# Design review of a nanobody against a Mucilaginibacter dehydratase

The nanobody covers a patch of beta strands and an adjoining loop on 3-hydroxyacyl-[acyl-carrier-protein] dehydratase from Mucilaginibacter. The surface mixes nonpolar side chains, charged residues and accessible backbone groups. All structures and outcomes here come from computer prediction, and none has been measured in an experiment.

Target sequence: MLKDSLYTVNALKHADQQIEAMLVLHPGHAIFKGHYPTQPVLPGACMLQMIKEVLEQALDRQLQLIKAGQIKFLNMIDPEKNAEVGMLIKYIPEDNLLKVTATLTTADGAACKLQGMFQLN

Starting nanobody: QVQLVESGGGLVQAGGSLRLSCAASGSINSDWPLGWYRQAPGKQREVVATSASPDENHYADSVKGRFTISRDNDKNTVDLQMNNLKPEDTADYYCRAFRITSSGRLLSYWGQGTQVTVSS

Predicted complex (target, then binder):
Amino acid sequence: MLKDSLYTVNALKHADQQIEAMLVLHPGHAIFKGHYPTQPVLPGACMLQMIKEVLEQALDRQLQLIKAGQIKFLNMIDPEKNAEVGMLIKYIPEDNLLKVTATLTTADGAACKLQGMFQLN
Amino acid sequence: QVQLVESGGGLVQAGGSLRLSCAASGSINSDWPLGWYRQAPGKQREVVATSASPDENHYADSVKGRFTISRDNDKNTVDLQMNNLKPEDTADYYCRAFRITSSGRLLSYWGQGTQVTVSS
């Protein structure tokens, strides 16, 4: 669980099957020291985990990513340059599944786009 | 025209209270998350509190229990009640409205700021 360790959720609005969140990264987190110690970059796996955790918070449910249909990593996120990350999630429920599109954004533009499927646990 | 106008700053003794107010106008409506940020001299701007809706508020750890954010959708205002102020709360305080568009673009508007000075 990366929430409240790697990042905090500083704003979250959930309405009409859409989640709009503002996250702040903690640049001193050990992940940045161990992964890229001379040039810290938010790993793509962390971006995916952050999307999952924000969706879980908004729905108050545990989820499992079961299919990543398309993942685009458009820009690197340097937490010392861009600690503030915007996140937009849209989802469509279908029984115990959620069809999800998600975008992570910084002041420099879109950093990650995901199309995937989560399962309610 | 989009405008955010802050008021309520000033000089206060440690332990005192201030209430900041931000009036939003133009295309900024009740659907926009609003927040208060601050920047002390020589430091990076940091979040203080945000209100995504009247019931969805968030606070920085350094101000929890001392500051209260509230919004009035009819007046299109967001206020920050600051109690038990400390010298380390001294900063320029900024109102912000932001929105993430459907294309994933971050829109952000800032006020001009209001100075808060907390003397010991």

Numbering runs sequentially along each chain and follows no antibody scheme. Each round modifies the current lead, initially the starting nanobody, and every substitution is in the binder.

Round 1. Isoleucine 100 to phenylalanine, in CDR3, leaves the ranking about the same. The ring keeps the packing against target Glu20, Gly86 and Met87 and reaches Leu88, but the backbone hydrogen bond to Glu20 disappears. Gain and loss may cancel, and isoleucine stays.

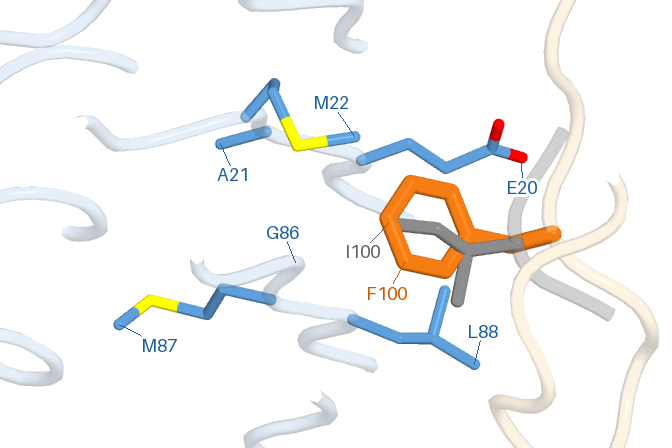
Isoleucine 100 (gray) to phenylalanine (orange), with target Glu20, Gly86, Met87 and Leu88 in blue. The close-ups each come from a single predicted structure, whose polar contacts are dashed; a bond that most other predictions lack is treated as absent in the text.

Round 2. Phenylalanine 98 to leucine and serine 102 to aspartate, both in CDR3, come out far behind in the prediction. Binder Phe98 rests on target Ala11 and Met22, while Ser102 only grazes target Leu88 and Lys90. The variant cannot be placed reliably and is dropped. Losing the ring is a plausible cause, but this round does not separate the two substitutions.

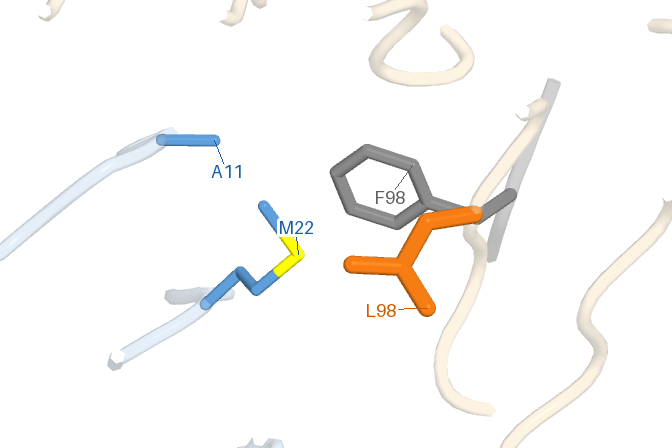
Phenylalanine 98 to leucine, beside target Ala11 and Met22.

Round 3. Threonine 50 to leucine in CDR2, with arginine 96 to lysine in CDR3, is strongly disfavored by the calculation. In the current lead, Thr50 hydrogen-bonds to the backbone of target Asn10, and Arg96 forms a salt bridge with target Glu84. Leucine has no hydroxyl and lysine has less reach, so either could be responsible. No dependable pose emerges, and neither is kept.

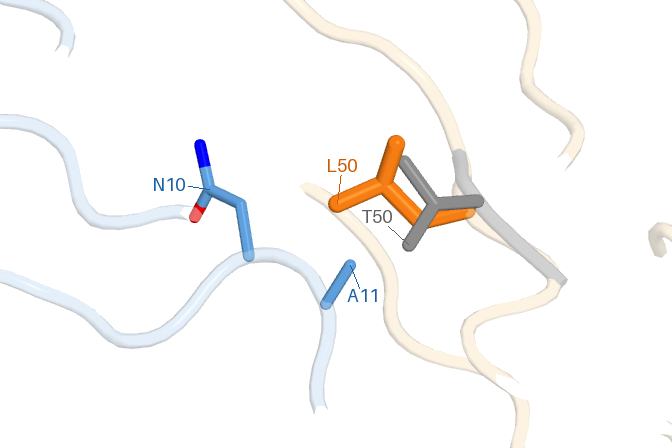
Threonine 50 to leucine, overlaid on the earlier design's pose, with target Asn10 and Ala11.

Round 4. Glycine 104 to glutamate, in CDR3, ranks higher and gives a new current lead. Glycine's backbone hydrogen bond to target Thr105 gives way to faint contact with Thr105 and Ala110. Binder Glu56 gains packing on target Lys13, and binder Ile100 meets target Ala21 while losing its bond to Glu20. These mixed shifts do not clearly explain the gain.

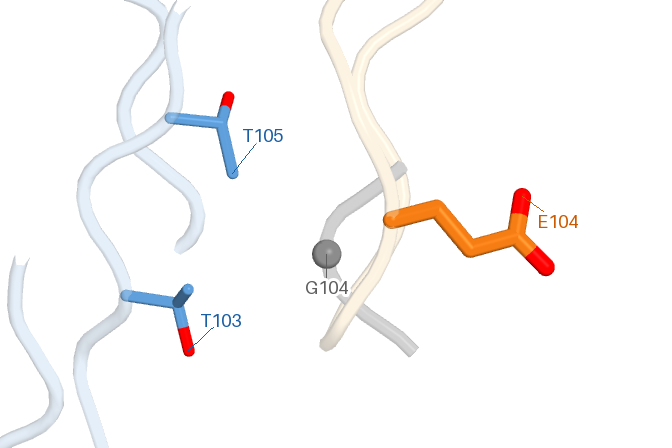
Glycine 104 to glutamate, near target Thr103 and Thr105.

Round 5. Threonine 50 to phenylalanine is predicted to be very harmful and is discarded. Threonine bonds to the backbone of target Asn10 and sits against Ala11, whereas the variant's position is uncertain. The ring cannot supply that hydrogen bond and may also be too bulky.

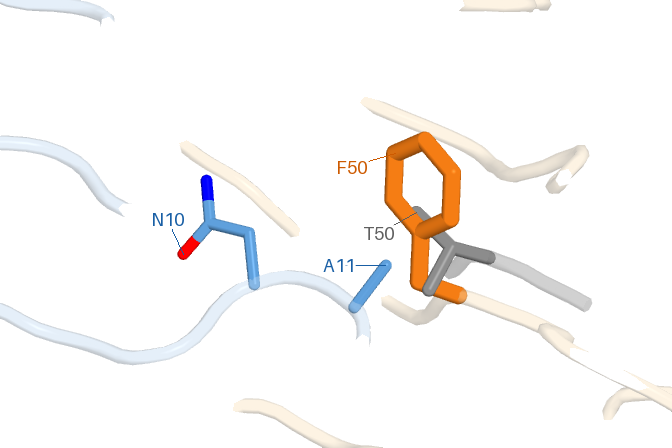
Threonine 50 to phenylalanine, with target Asn10 and Ala11.

Round 6. Arginine 105 to serine, in CDR3, comes out level and is not adopted. Arginine skims the target from Thr105 to Gly109, and serine brushes only Thr105. Neighboring contacts rearrange, but this side chain appears to contribute little.

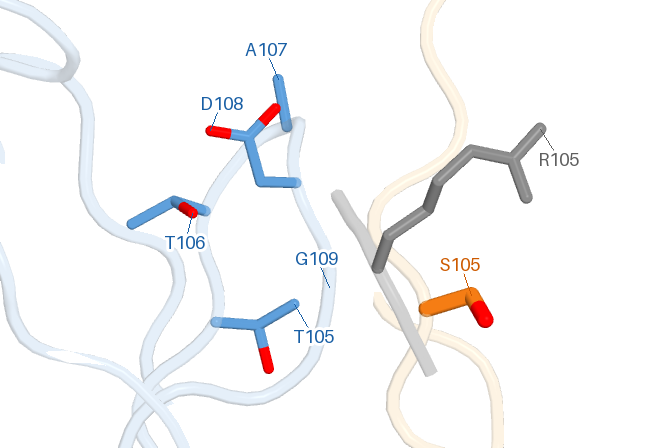
Arginine 105 to serine, alongside target Thr105 through Gly109.

Round 7. Leucine 106 to serine, in CDR3, ranks lower. Leucine lies against target Met22 and Thr106 and pairs with the backbone of Thr106, while serine makes only glancing contact with Thr106 and Ala107. The lost nonpolar cover on Met22 probably matters, and leucine stays.

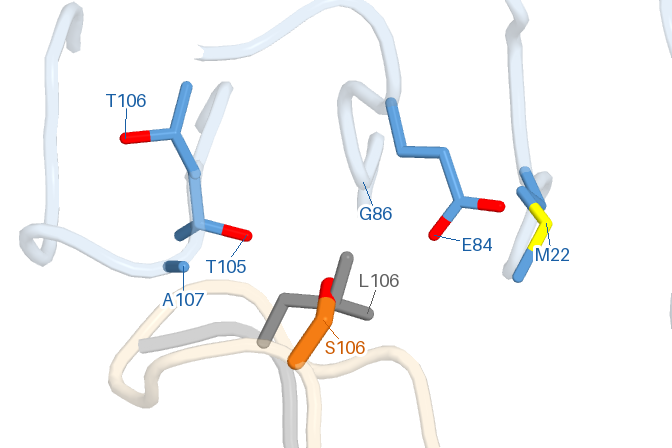
Leucine 106 to serine, with target Met22, Thr106 and Ala107.

Round 8. Proline 33 to isoleucine, in CDR1, comes out far ahead in the prediction and joins Glu104 in the current lead. Proline has no lasting target contact, whereas isoleucine settles against target Ala11 and Lys13. Its branched hydrocarbon likely suits the alanine methyl and the aliphatic stem of the lysine. The backbone hydrogen bond to Lys13 also passes from binder Asp31 to Ser30, and binder Glu104 gains a hydrogen bond to target Thr103.

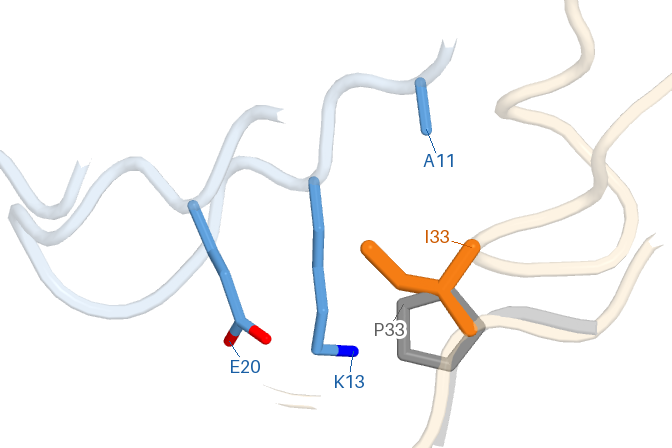
Proline 33 to isoleucine, with target Ala11, Lys13 and Glu20.

Round 9. Glutamate 56 to glutamine, in CDR2, is predicted to be harmless but no better. Both hydrogen-bond to the backbone of target His14, which needs no charge. Extra hydrogen bonds elsewhere bring no evident benefit, and glutamate remains.

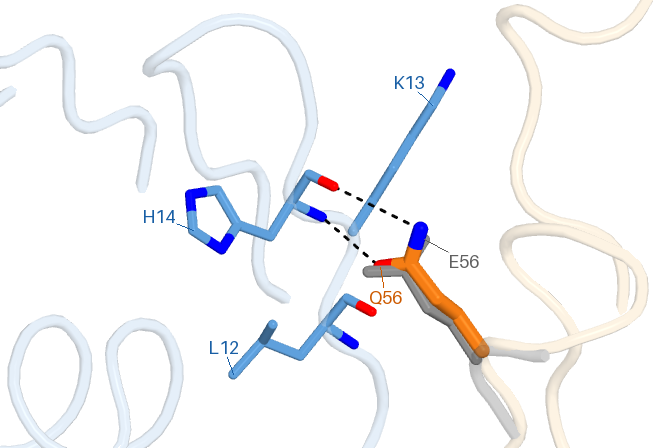
Glutamate 56 to glutamine, near target Leu12, Lys13 and His14.

Round 10. Histidine 58 to isoleucine in CDR2, with glutamate 104 back to glycine, is favored by the calculation, and both carry forward. Isoleucine covers target Asn10, Ala11 and Leu12, as histidine does. Glycine keeps a backbone hydrogen bond to target Thr105 but gives up glutamate's contacts with Thr103 and its salt bridge to Lys113. A more nonpolar fit at position 58 could explain the gain, although neither substitution is tested alone in this background.

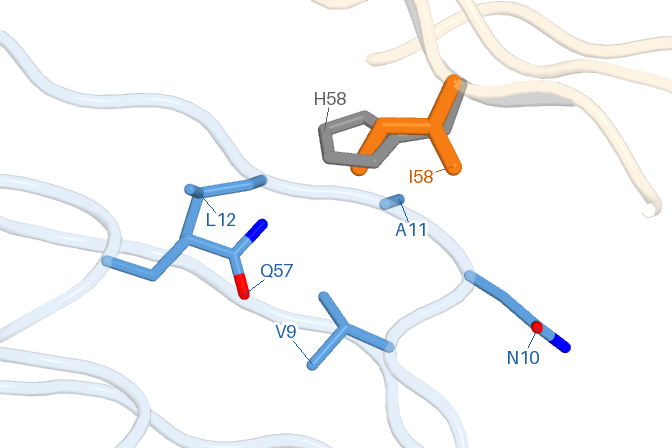
Histidine 58 to isoleucine, with target Asn10, Ala11 and Leu12.

Round 11. Glutamate 56 to glutamine, now in the updated lead, makes no appreciable difference to the ranking. The hydrogen bond to the backbone of target His14 again survives, and the current lead stands.

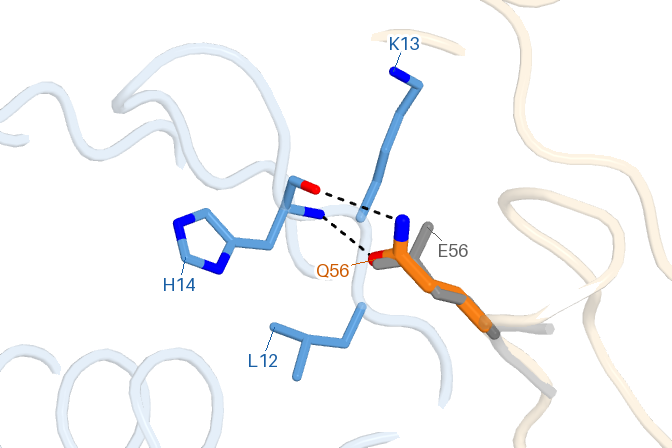
Glutamate 56 to glutamine, beside target Leu12 through His14.

Round 12. Arginine 99 to lysine, in CDR3, ranks about equally and is not kept. Each has only marginal contact with target Glu20, so exchanging one positive side chain for another probably changes little.

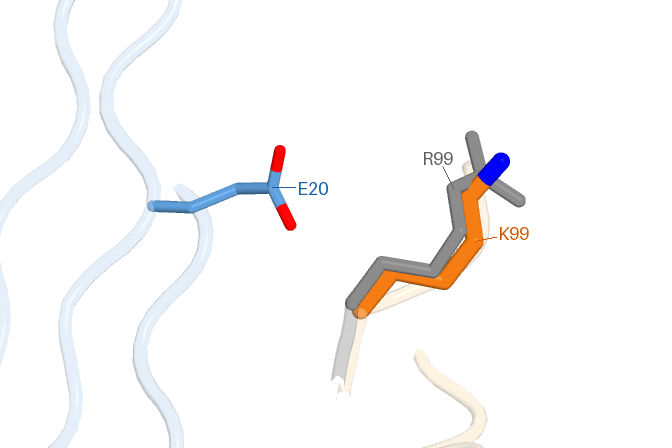
Arginine 99 to lysine, near target Glu20.

Round 13. Glutamate 56 to serine with arginine 96 to asparagine comes out behind in the prediction and is set aside. Neither shorter side chain stays in touch with the target, so the bond to His14 and the salt bridge to Glu84 both vanish. Packing shifts too, with binder Ile58 leaving target Asn10 and binder Leu106 leaving target Met22. Lost reach is a likely cause, but the cost cannot be assigned to one position.

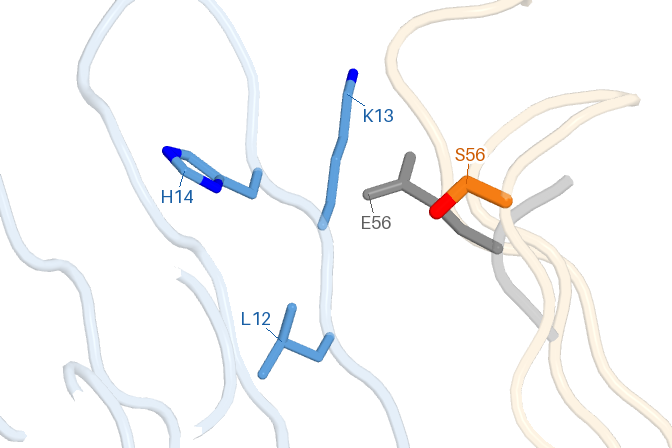
Glutamate 56 to serine, with target Leu12, Lys13 and His14.

Round 14. Serine 102 to aspartate is neutral in the calculation and is not adopted. A slight touch on target Leu88 and Lys90 becomes a salt bridge to Lys90, perhaps offset by the cost of shedding water. This points toward the loss of binder Phe98 as the trouble in round 2, though the background differs.

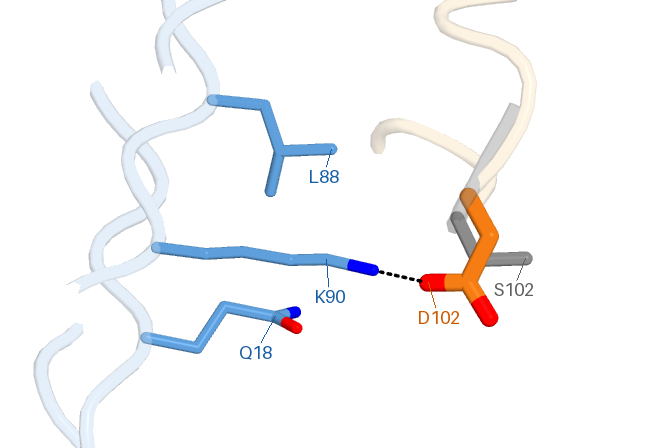
Serine 102 to aspartate, with target Gln18, Leu88 and Lys90.

Round 15. Arginine 105 to threonine ranks alongside the current lead, which stays. Neither residue has persistent contact with the target, consistent with the tolerance for serine in round 6.

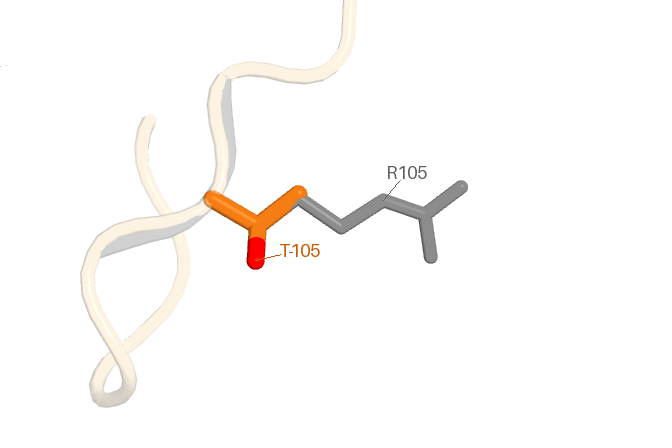
Arginine 105 to threonine, with no target residue close enough to draw.

Round 16. Glutamate 56 to glutamine and serine 102 to aspartate together come out even. Glutamine preserves the bond to target His14, and aspartate adds the salt bridge to target Lys90. The pair behaves like each single substitution, and neither is retained.

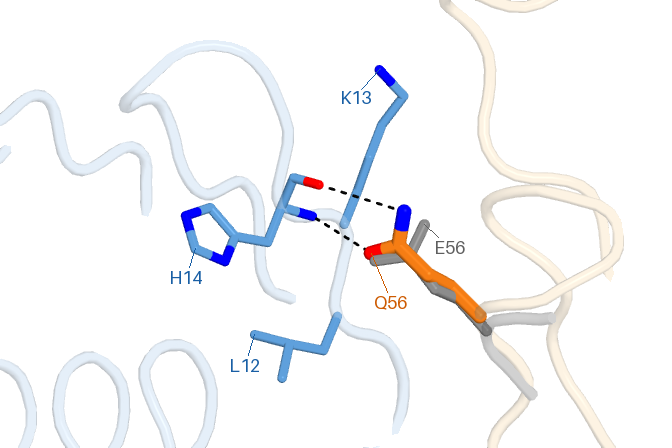
Glutamate 56 to glutamine, alongside target Leu12, Lys13 and His14.

Round 17. Leucine 106 to glutamate is predicted to be harmful and is dropped. Glutamate hydrogen-bonds to the backbone of target Gly86 and contacts Thr105 and Thr106, but it loses leucine's packing on Met22 and brings negative charge near Glu84. Lost Met22 packing, shared with round 7, is the likely common cause, and repulsion may add to it.

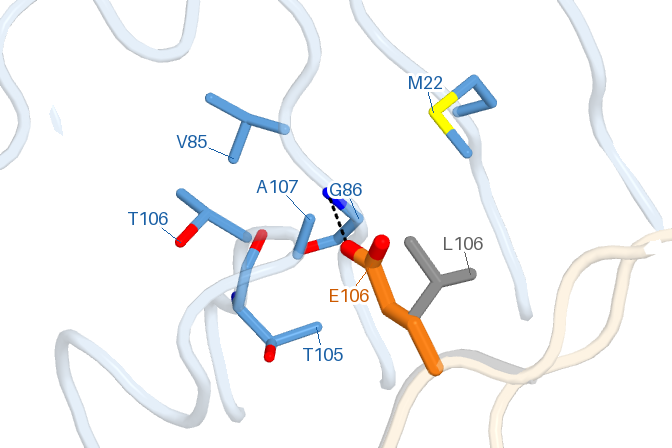
Leucine 106 to glutamate, with target Met22, Gly86, Thr105 and Thr106.

Round 18. Threonine 50 to isoleucine ranks far lower and is not kept. Isoleucine still touches target Ala11 but loses the hydrogen bond to Asn10. Binder Ile33, Glu56 and Ile58 also lose contacts with target Ala11, His14 and Leu12, respectively. Since isoleucine shares threonine's branching, the missing hydroxyl is a likely cause, although every replacement tried here is also larger.

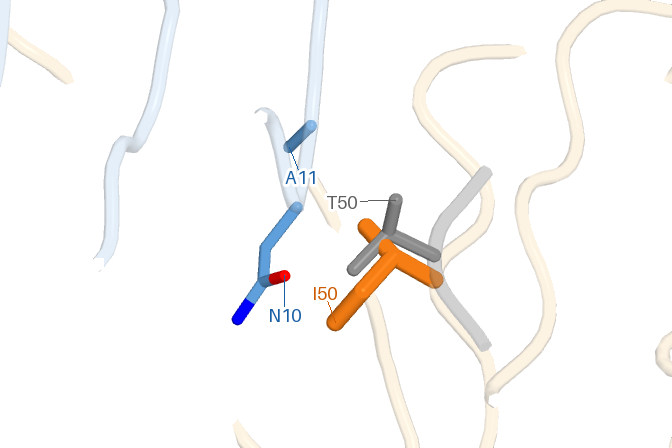
Threonine 50 to isoleucine, beside target Asn10 and Ala11.

The best design overall is the lead from round 10, which ranks far above the start and has a confidently predicted interface. It carries proline 33 to isoleucine and histidine 58 to isoleucine, with position 104 back at glycine.

Final nanobody: QVQLVESGGGLVQAGGSLRLSCAASGSINSDWILGWYRQAPGKQREVVATSASPDENIYADSVKGRFTISRDNDKNTVDLQMNNLKPEDTADYYCRAFRITSSGRLLSYWGQGTQVTVSS

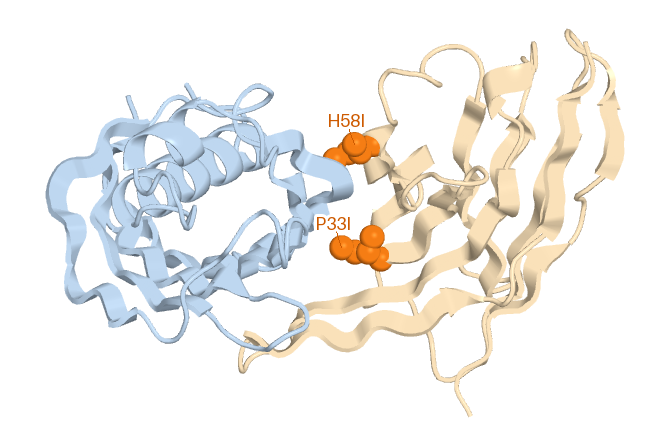
The whole final complex, with the target in pale blue, the binder in pale orange and side chains that differ from the start as orange spheres.

The predictions favor a binder that lays nonpolar side chains over target Asn10 through Lys13 and over Met22. Binder Ile33 gives the clearest gain, with Ile58 along the same strand, Phe98 spanning target Ala11 and Met22, and binder Leu106 also covering Met22. Position 100 accepts isoleucine or phenylalanine against target Gly86 and Met87.

Among polar contacts, the predictions favor a small hydroxyl-bearing threonine at position 50, bonded to the backbone of target Asn10. They also support keeping binder Arg96 opposite target Glu84, and glutamate or glutamine at 56 opposite target His14, although these two positions are shortened only in combination with other changes. The substitutions tried at 99, 102 and 105 change little on their own, even when they add a salt bridge. The changes to avoid are larger nonpolar residues at 50, polar or acidic residues at 106, shortening 56 and 96 together and, probably, removing the ring at 98.